# A nanobody against the bacterial ribonuclease P protein

The surface covered by this nanobody, on the protein component of bacterial ribonuclease P, consisted of a β-strand, parts of the sheet beside it and nearby loops. It presented backbone groups for hydrogen bonding, hydrophobic side chains and positive charges. All structures and outcomes described here were predicted by computation, and none came from an assay.

Target sequence: MLPKAKRLNLSKDFKFVASGVKINTHNFKVMYKFKGEEEPLVGVAISKQNFKKAVDRNRAKRLCFEVLKKIYPSLKRGLNLVIMPRAQILQGSTDDLSLELGKINDIHKTD

Starting nanobody: QVQLQESGGGLVQAGDSLRLSCAASGRTSSIASMGWFRQAPGKEREFVAASSLSAYYADSVKGRFTISRNNAKNTVYLQMNSLKPEDTAVYYCVASKWYATSTEPFIEDIDYWGQGTQVTVSS

Residues are numbered sequentially along each chain, without an antibody numbering scheme. At the start, the binder's CDR3 loop made the contacts. Its W98 lay against target K22, I23, N24, K29 and M31, while Y99 and T101 hydrogen-bonded to the strand's backbone. Binder P105 rested on target N24 and T25, E108 formed a salt bridge with target R86, and D109 paired with both K29 and R86. Each round applied replacements to the baseline, the best design up to that point.

## Round 1: Y99H

The model suggested that Y99H enhanced recognition of the target, and the variant became the baseline. Histidine kept this CDR3 position's backbone hydrogen bonds to target K22 and N24 and its packing on I23. It gave up tyrosine's contact with V21, and binder T101 lost its backbone-to-backbone bond with target N24. The smaller ring may have suited the strand better, but the contacts alone did not explain the gain.

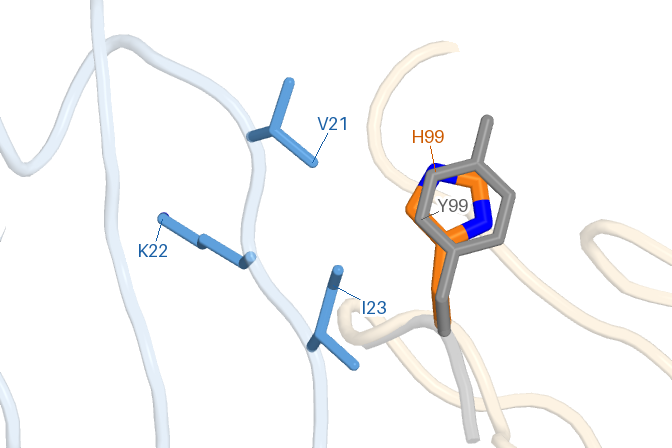
Y99H is shown beside target V21, K22 and I23, with the old side chain in gray, the new one in orange and target residues in blue. Dashes in these pictures mark polar contacts in a single prediction; the text follows the consensus of the predictions, so the two can differ.

## Round 2: P105N

The P105N variant was predicted to bind less strongly than the baseline and was set aside. In the baseline, this CDR3 proline no longer touched the target consistently. Asparagine packed on target N24 and T25 and hydrogen-bonded to the T25 backbone. Binder E108 gained a salt bridge with target R86, and D109 exchanged packing on N24 for a hydrogen bond. However, binder F106 came away from target H26 and R86. Proline restricts the backbone, so it may have been holding that aromatic neighbor in place.

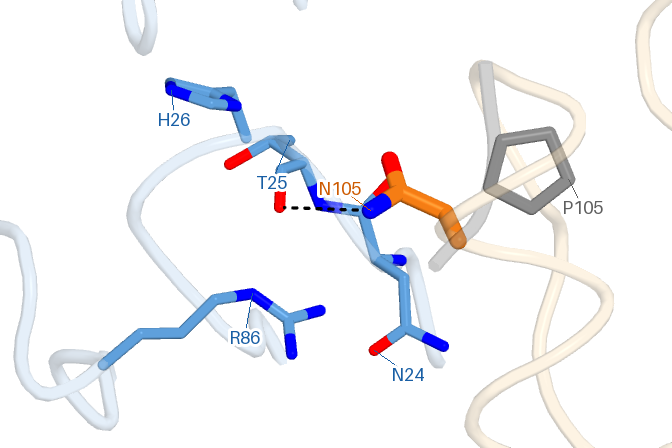
P105N is shown with target N24, T25, H26 and R86.

## Round 3: A100D+T103S

Here A100D+T103S lowered predicted binding sharply, and neither was kept. Both sites lay in CDR3. Aspartate, like alanine, only grazed target N24, while serine lost threonine's faint contact with target H26. Binder T101 regained its backbone-to-backbone bond with N24. These small shifts did not account for so large a decline.

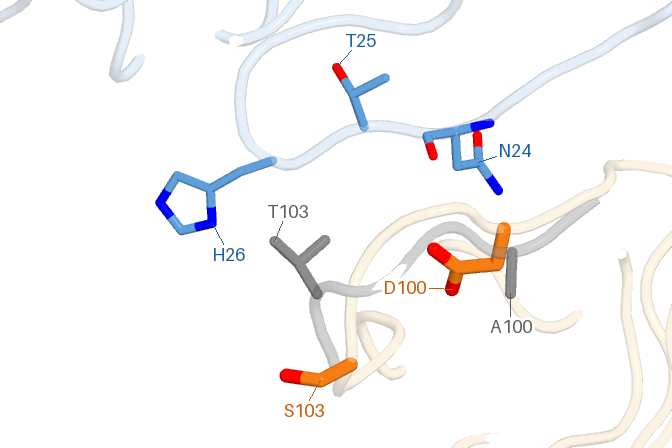
A100D and T103S appear with target N24, T25 and H26.

## Round 4: S96N+T103S

In the calculations, S96N+T103S appeared to compromise binding severely, and the baseline stood. At the base of CDR3, serine 96 had brushed target N24, whereas asparagine made no lasting contact. Serine 103 bonded to the backbone of target H26, and binder D109 gained a hydrogen bond to N24. Meanwhile, binder W98 lost its packing on target I23, K29 and M31. That loss plausibly outweighed the new bonds, although it could not be assigned to either replacement.

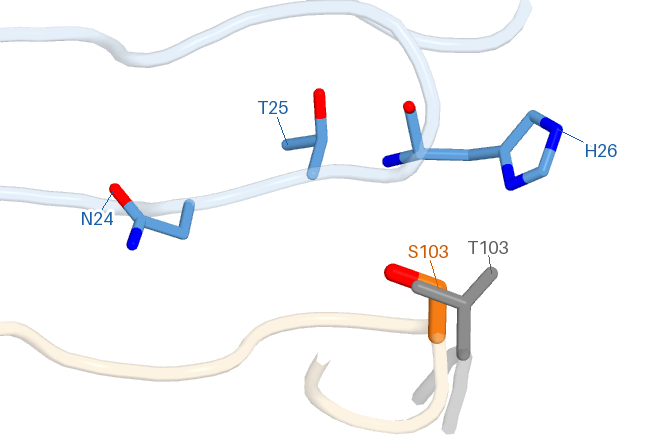
T103S is drawn near target N24, T25 and H26.

## Round 5: T103R+F106W

The modelled interface of T103R+F106W was likely worse than the baseline's, and the pair was dropped. Arginine 103 lost the light touch on target H26 and found no stable partner. Tryptophan 106, also in CDR3, preserved phenylalanine's packing on target H26 and R86 and added a hydrogen bond to the H26 backbone. A positive charge near this basic surface, or the larger ring, could have been costly, but the contacts showed no clear cause.

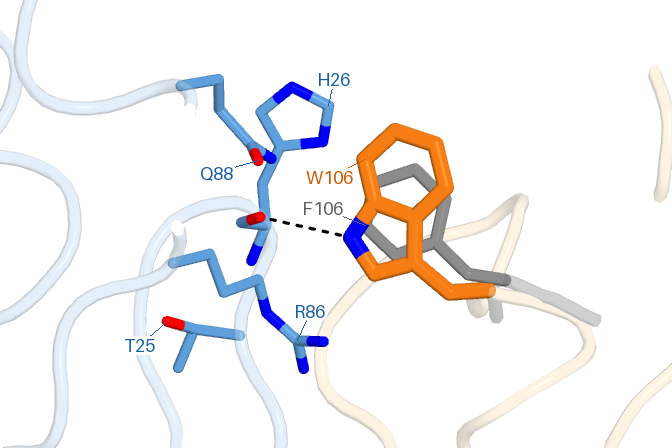
F106W is shown among target T25, H26, R86 and Q88.

## Round 6: D109N

With D109N included, the binder was expected to track the baseline closely, and aspartate was retained. The neutral amide still packed on target N24 but lost the salt bridges to K29 and R86, and binder F106 left target H26 and R86. In exchange, binder L53 packed on target I23, binder E104 hydrogen-bonded to H26, and T101 recovered its backbone-to-backbone bond with N24. These gains may have offset the losses.

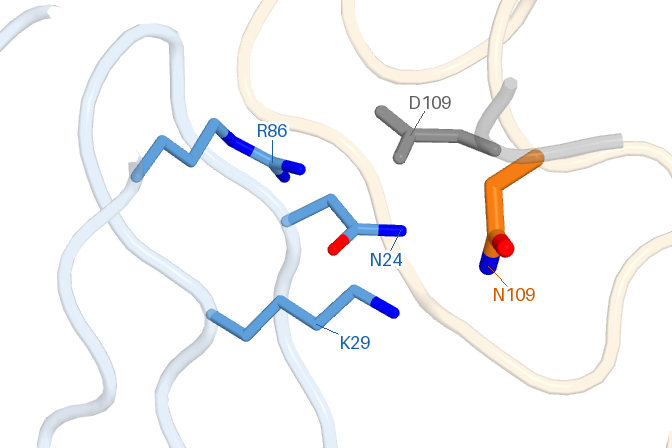
D109N is shown with target N24, K29 and R86.

## Round 7: S96T

The model suggested that S96T greatly hindered recognition, so serine stayed. Threonine lost the slight contact with target N24. More tellingly, binder T101 lost its hydrogen bond to the N24 backbone, and D109 lost its salt bridge with target K29. One added methyl group thus had effects elsewhere in CDR3. Together with round 4, this suggested that the loop's base had little room for anything larger than serine.

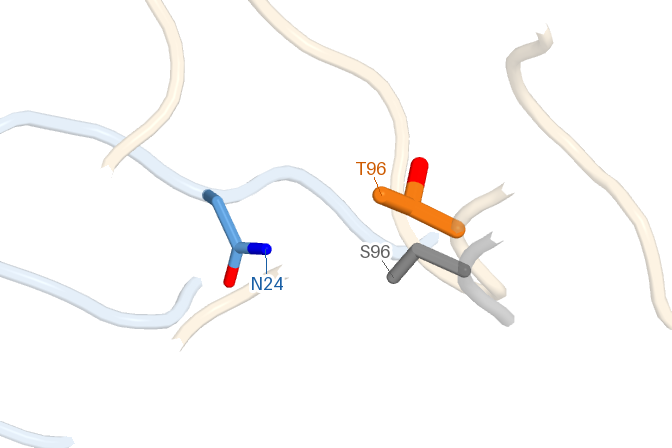
S96T is drawn beside target N24.

## Round 8: L53F+H99Y

The L53F+H99Y variant was predicted to bind more weakly than the baseline and was not adopted. In CDR2, phenylalanine packed on target I23, which leucine had scarcely reached. The restored tyrosine regained target V21 and kept the I23 contact and the backbone bonds. More packing therefore did not ensure a better prediction. The decline agreed with round 1's preference for histidine, leaving phenylalanine's own effect unknown.

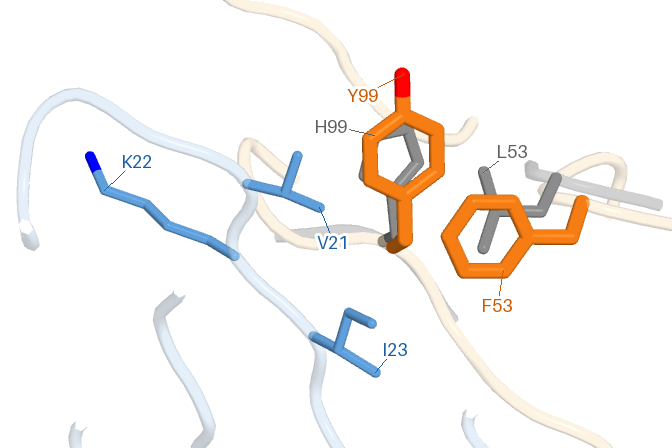
L53F and H99Y appear with target V21, K22 and I23.

## Round 9: L53M+F106Y

Here L53M+F106Y raised predicted binding, and both replacements joined Y99H in the baseline. Methionine, flexible and hydrophobic, packed on target I23 where leucine had only brushed it. Tyrosine kept the ring against target H26 and R86 and added hydrogen bonds to the H26 backbone, the H26 side chain and Q88 in a nearby helix. A ring bearing a hydroxyl seemed well suited to this polar patch, though the two contributions were not separated.

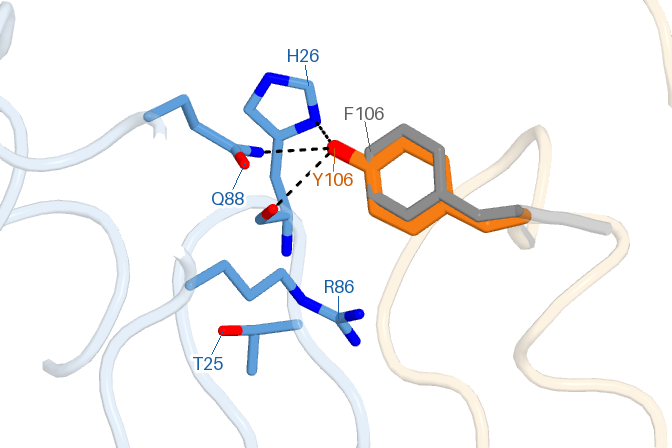
F106Y is shown among target T25, H26, R86 and Q88.

## Round 10: W98E

W98E appeared to weaken predicted binding drastically and was discarded. The baseline tryptophan spread across target K22, I23, N24, K29, V30, M31 and M84. With glutamate, the model could not place the binder reliably. Despite the nearby lysines, a negative charge apparently could not substitute for a broad ring covering the sheet.

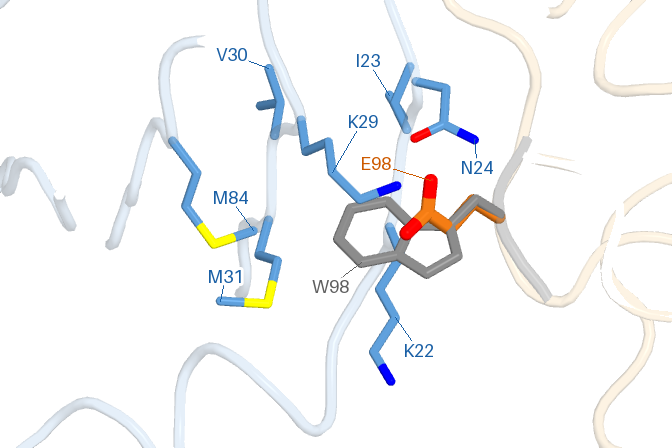
W98E, laid onto the earlier design's pose, is shown with target K22, I23, N24, K29, V30, M31 and M84.

## Round 11: H99Y+Y106F

The predicted interface of H99Y+Y106F was likely far worse than the baseline's, and both reversions were rejected. Tyrosine 99 made the same contacts as histidine. Phenylalanine 106 retained packing on target H26 but lost R86 and the hydrogen bonds to H26 and Q88. Binder T101 also lost its packing on target I23. The missing hydroxyl probably mattered, though position 99 may have shared the cost. M53 alone did not sustain the earlier gains.

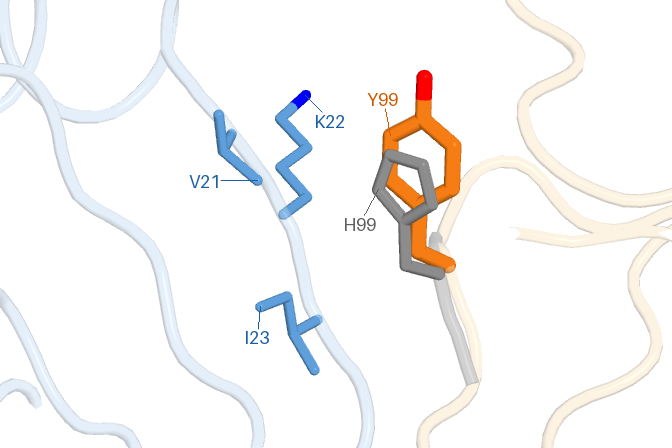
H99Y is drawn with target V21, K22 and I23.

## Round 12: D109N

With D109N in the newer baseline, the binder was expected to underperform by a wide margin, and aspartate stayed. Asparagine kept the packing on target N24, but the salt bridges to K29 and R86 gave way to a hydrogen bond with R86. Binder H99 lost target I23, and Y106 lost both its bond to the H26 backbone and its packing on R86. Unlike in round 6, no compensating contacts arose elsewhere, suggesting that the value of the charge depended on the surrounding design.

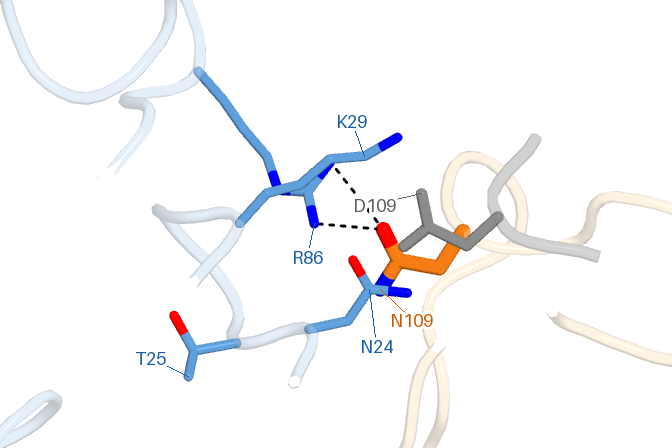
D109N appears with target N24, T25, K29 and R86.

## Round 13: T101I+Y106S

The model suggested that T101I+Y106S hindered recognition, and neither was carried forward. Isoleucine kept target I23 and reached target T25 and I104, but lacked threonine's hydrogen bond to the N24 backbone. Serine 106 made no persistent contact, and binder D109 lost its salt bridge with target K29. A hydroxyl without tyrosine's ring was presumably too short to reach the H26 patch.

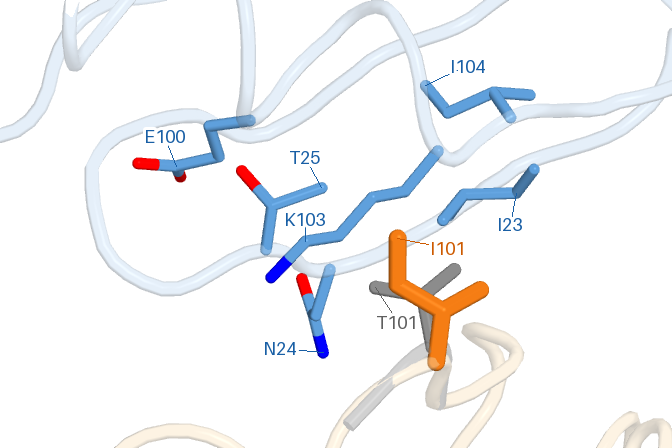
T101I is shown with target I23, N24, T25, E100, K103 and I104.

## Round 14: W98S

The W98S variant was predicted to bind far less strongly than the baseline and was set aside. Tryptophan's broad contact with the target sheet gave way to an uncertain binding position. Since serine is uncharged, this suggested that the result in round 10 owed much to the missing ring.

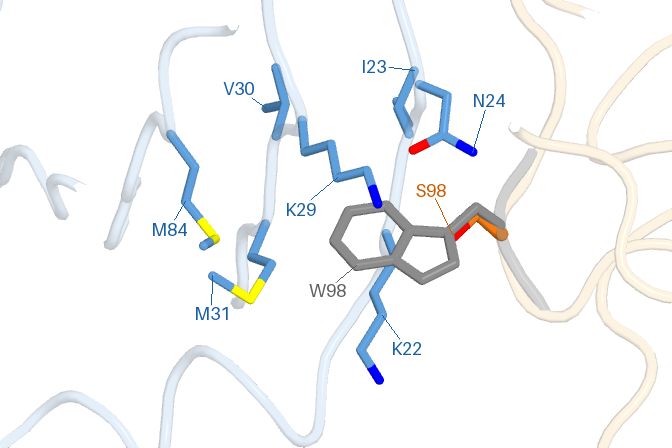
W98S, laid onto the earlier design's pose, is drawn with target K22, I23, N24, K29, V30, M31 and M84.

## Round 15: T101L+Y106G

Here T101L+Y106G lowered predicted binding steeply, leaving the baseline unchanged. Leucine packed on target I23, K103 and I104, and bonded to N24 through its backbone in place of threonine's side-chain bond. Binder T103 gained packing on target T25, but D109 lost packing on N24, and glycine 106 held none of tyrosine's contacts. As in round 13, wider hydrophobic contact at 101 apparently could not cover the losses.

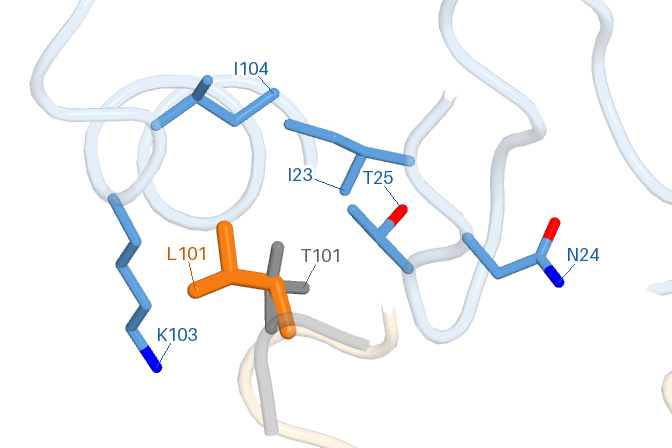
T101L is shown with target I23, N24, T25, K103 and I104.

## Round 16: W98H+Y106T

In the calculations, W98H+Y106T appeared to impair binding profoundly, and the pair was dropped. The replacements shrank both the ring lying on the target sheet and the residue engaging target H26, R86 and Q88. No dependable arrangement of the complex emerged, and the changes together left open whether histidine alone could serve at 98.

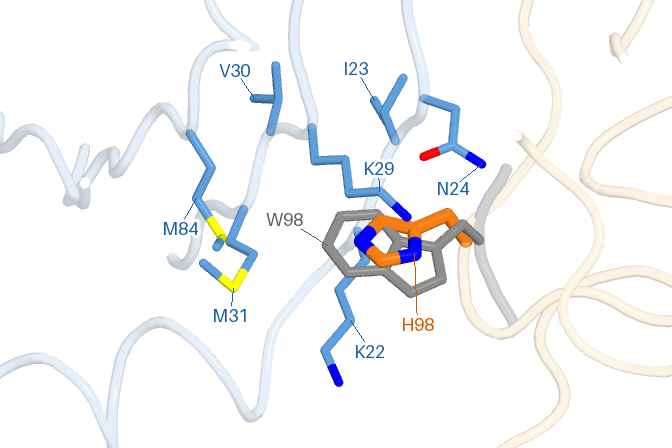
W98H, laid onto the earlier design's pose, appears with target K22, I23, N24, K29, V30, M31 and M84.

## Round 17: Y106L

The modelled interface of Y106L was likely worse than the baseline's, so tyrosine remained. Leucine still packed on target R86 but lost the packing on H26 and the hydrogen bonds to H26 and Q88. This single replacement isolated position 106 and indicated that hydrophobic bulk supplied only part of what tyrosine offered.

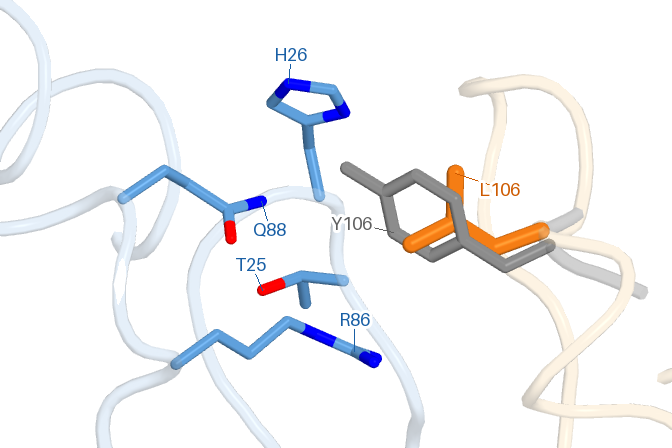
Y106L is shown among target T25, H26, R86 and Q88.

## Round 18: K97Y+H99V

With K97Y+H99V included, the binder was expected to fall far short of the baseline, and neither was kept. In CDR3, tyrosine 97 only skimmed target K22, as lysine had. Valine 99 preserved the backbone bonds to target K22 and N24 and the packing on I23. The only contact lost was between binder M53 and target I23, which hardly explained the size of the decline.

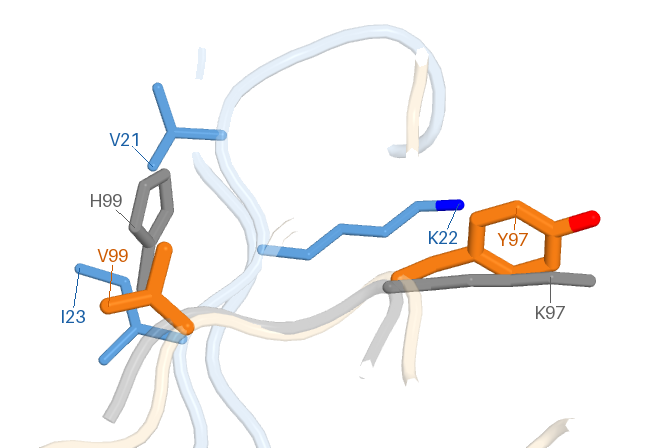
K97Y and H99V are drawn with target V21, K22 and I23.

## The final design and the target's preferences

The best design was the baseline from round 9, L53M+Y99H+F106Y. It was predicted to bind far better than the starting nanobody, with moderate confidence in its modelled interface.

Final nanobody: QVQLQESGGGLVQAGDSLRLSCAASGRTSSIASMGWFRQAPGKEREFVAASSMSAYYADSVKGRFTISRNNAKNTVYLQMNSLKPEDTAVYYCVASKWHATSTEPYIEDIDYWGQGTQVTVSS

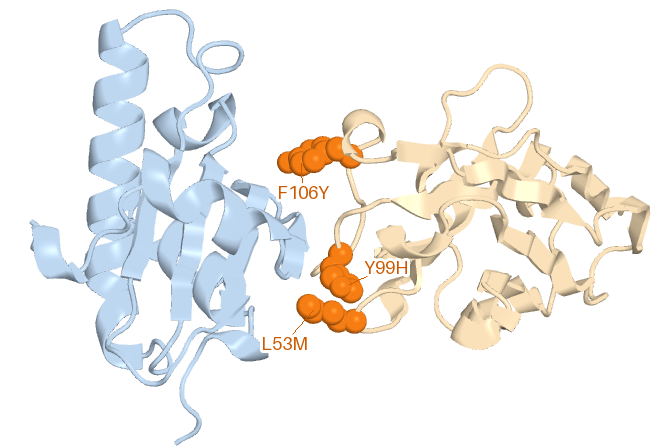
The whole final complex is shown with the target in pale blue, the binder in pale orange and the side chains that differ from the start as orange spheres.

The predictions favored a binder that covered the target sheet with tryptophan at 98 and paired with the backbone of target K22 and N24 through position 99, where histidine outperformed tyrosine. At 106 they favored tyrosine, which combined packing on target H26 and R86 with hydrogen bonds to H26 and Q88. Aspartate at 109 complemented target K29 and R86 and mattered in the final background. Methionine at 53 and threonine at 101 completed the packing around target I23, with threonine also bonding to the N24 backbone, although neither position was tested alone.

The predictions disfavored removing the ring at 98 or 106, enlarging serine 96 or exchanging proline 105 for asparagine, the last two probably because those residues shaped CDR3. New contacts at the margins were generally a poor trade when they loosened the hold of W98, the aromatic residue at 106 or D109.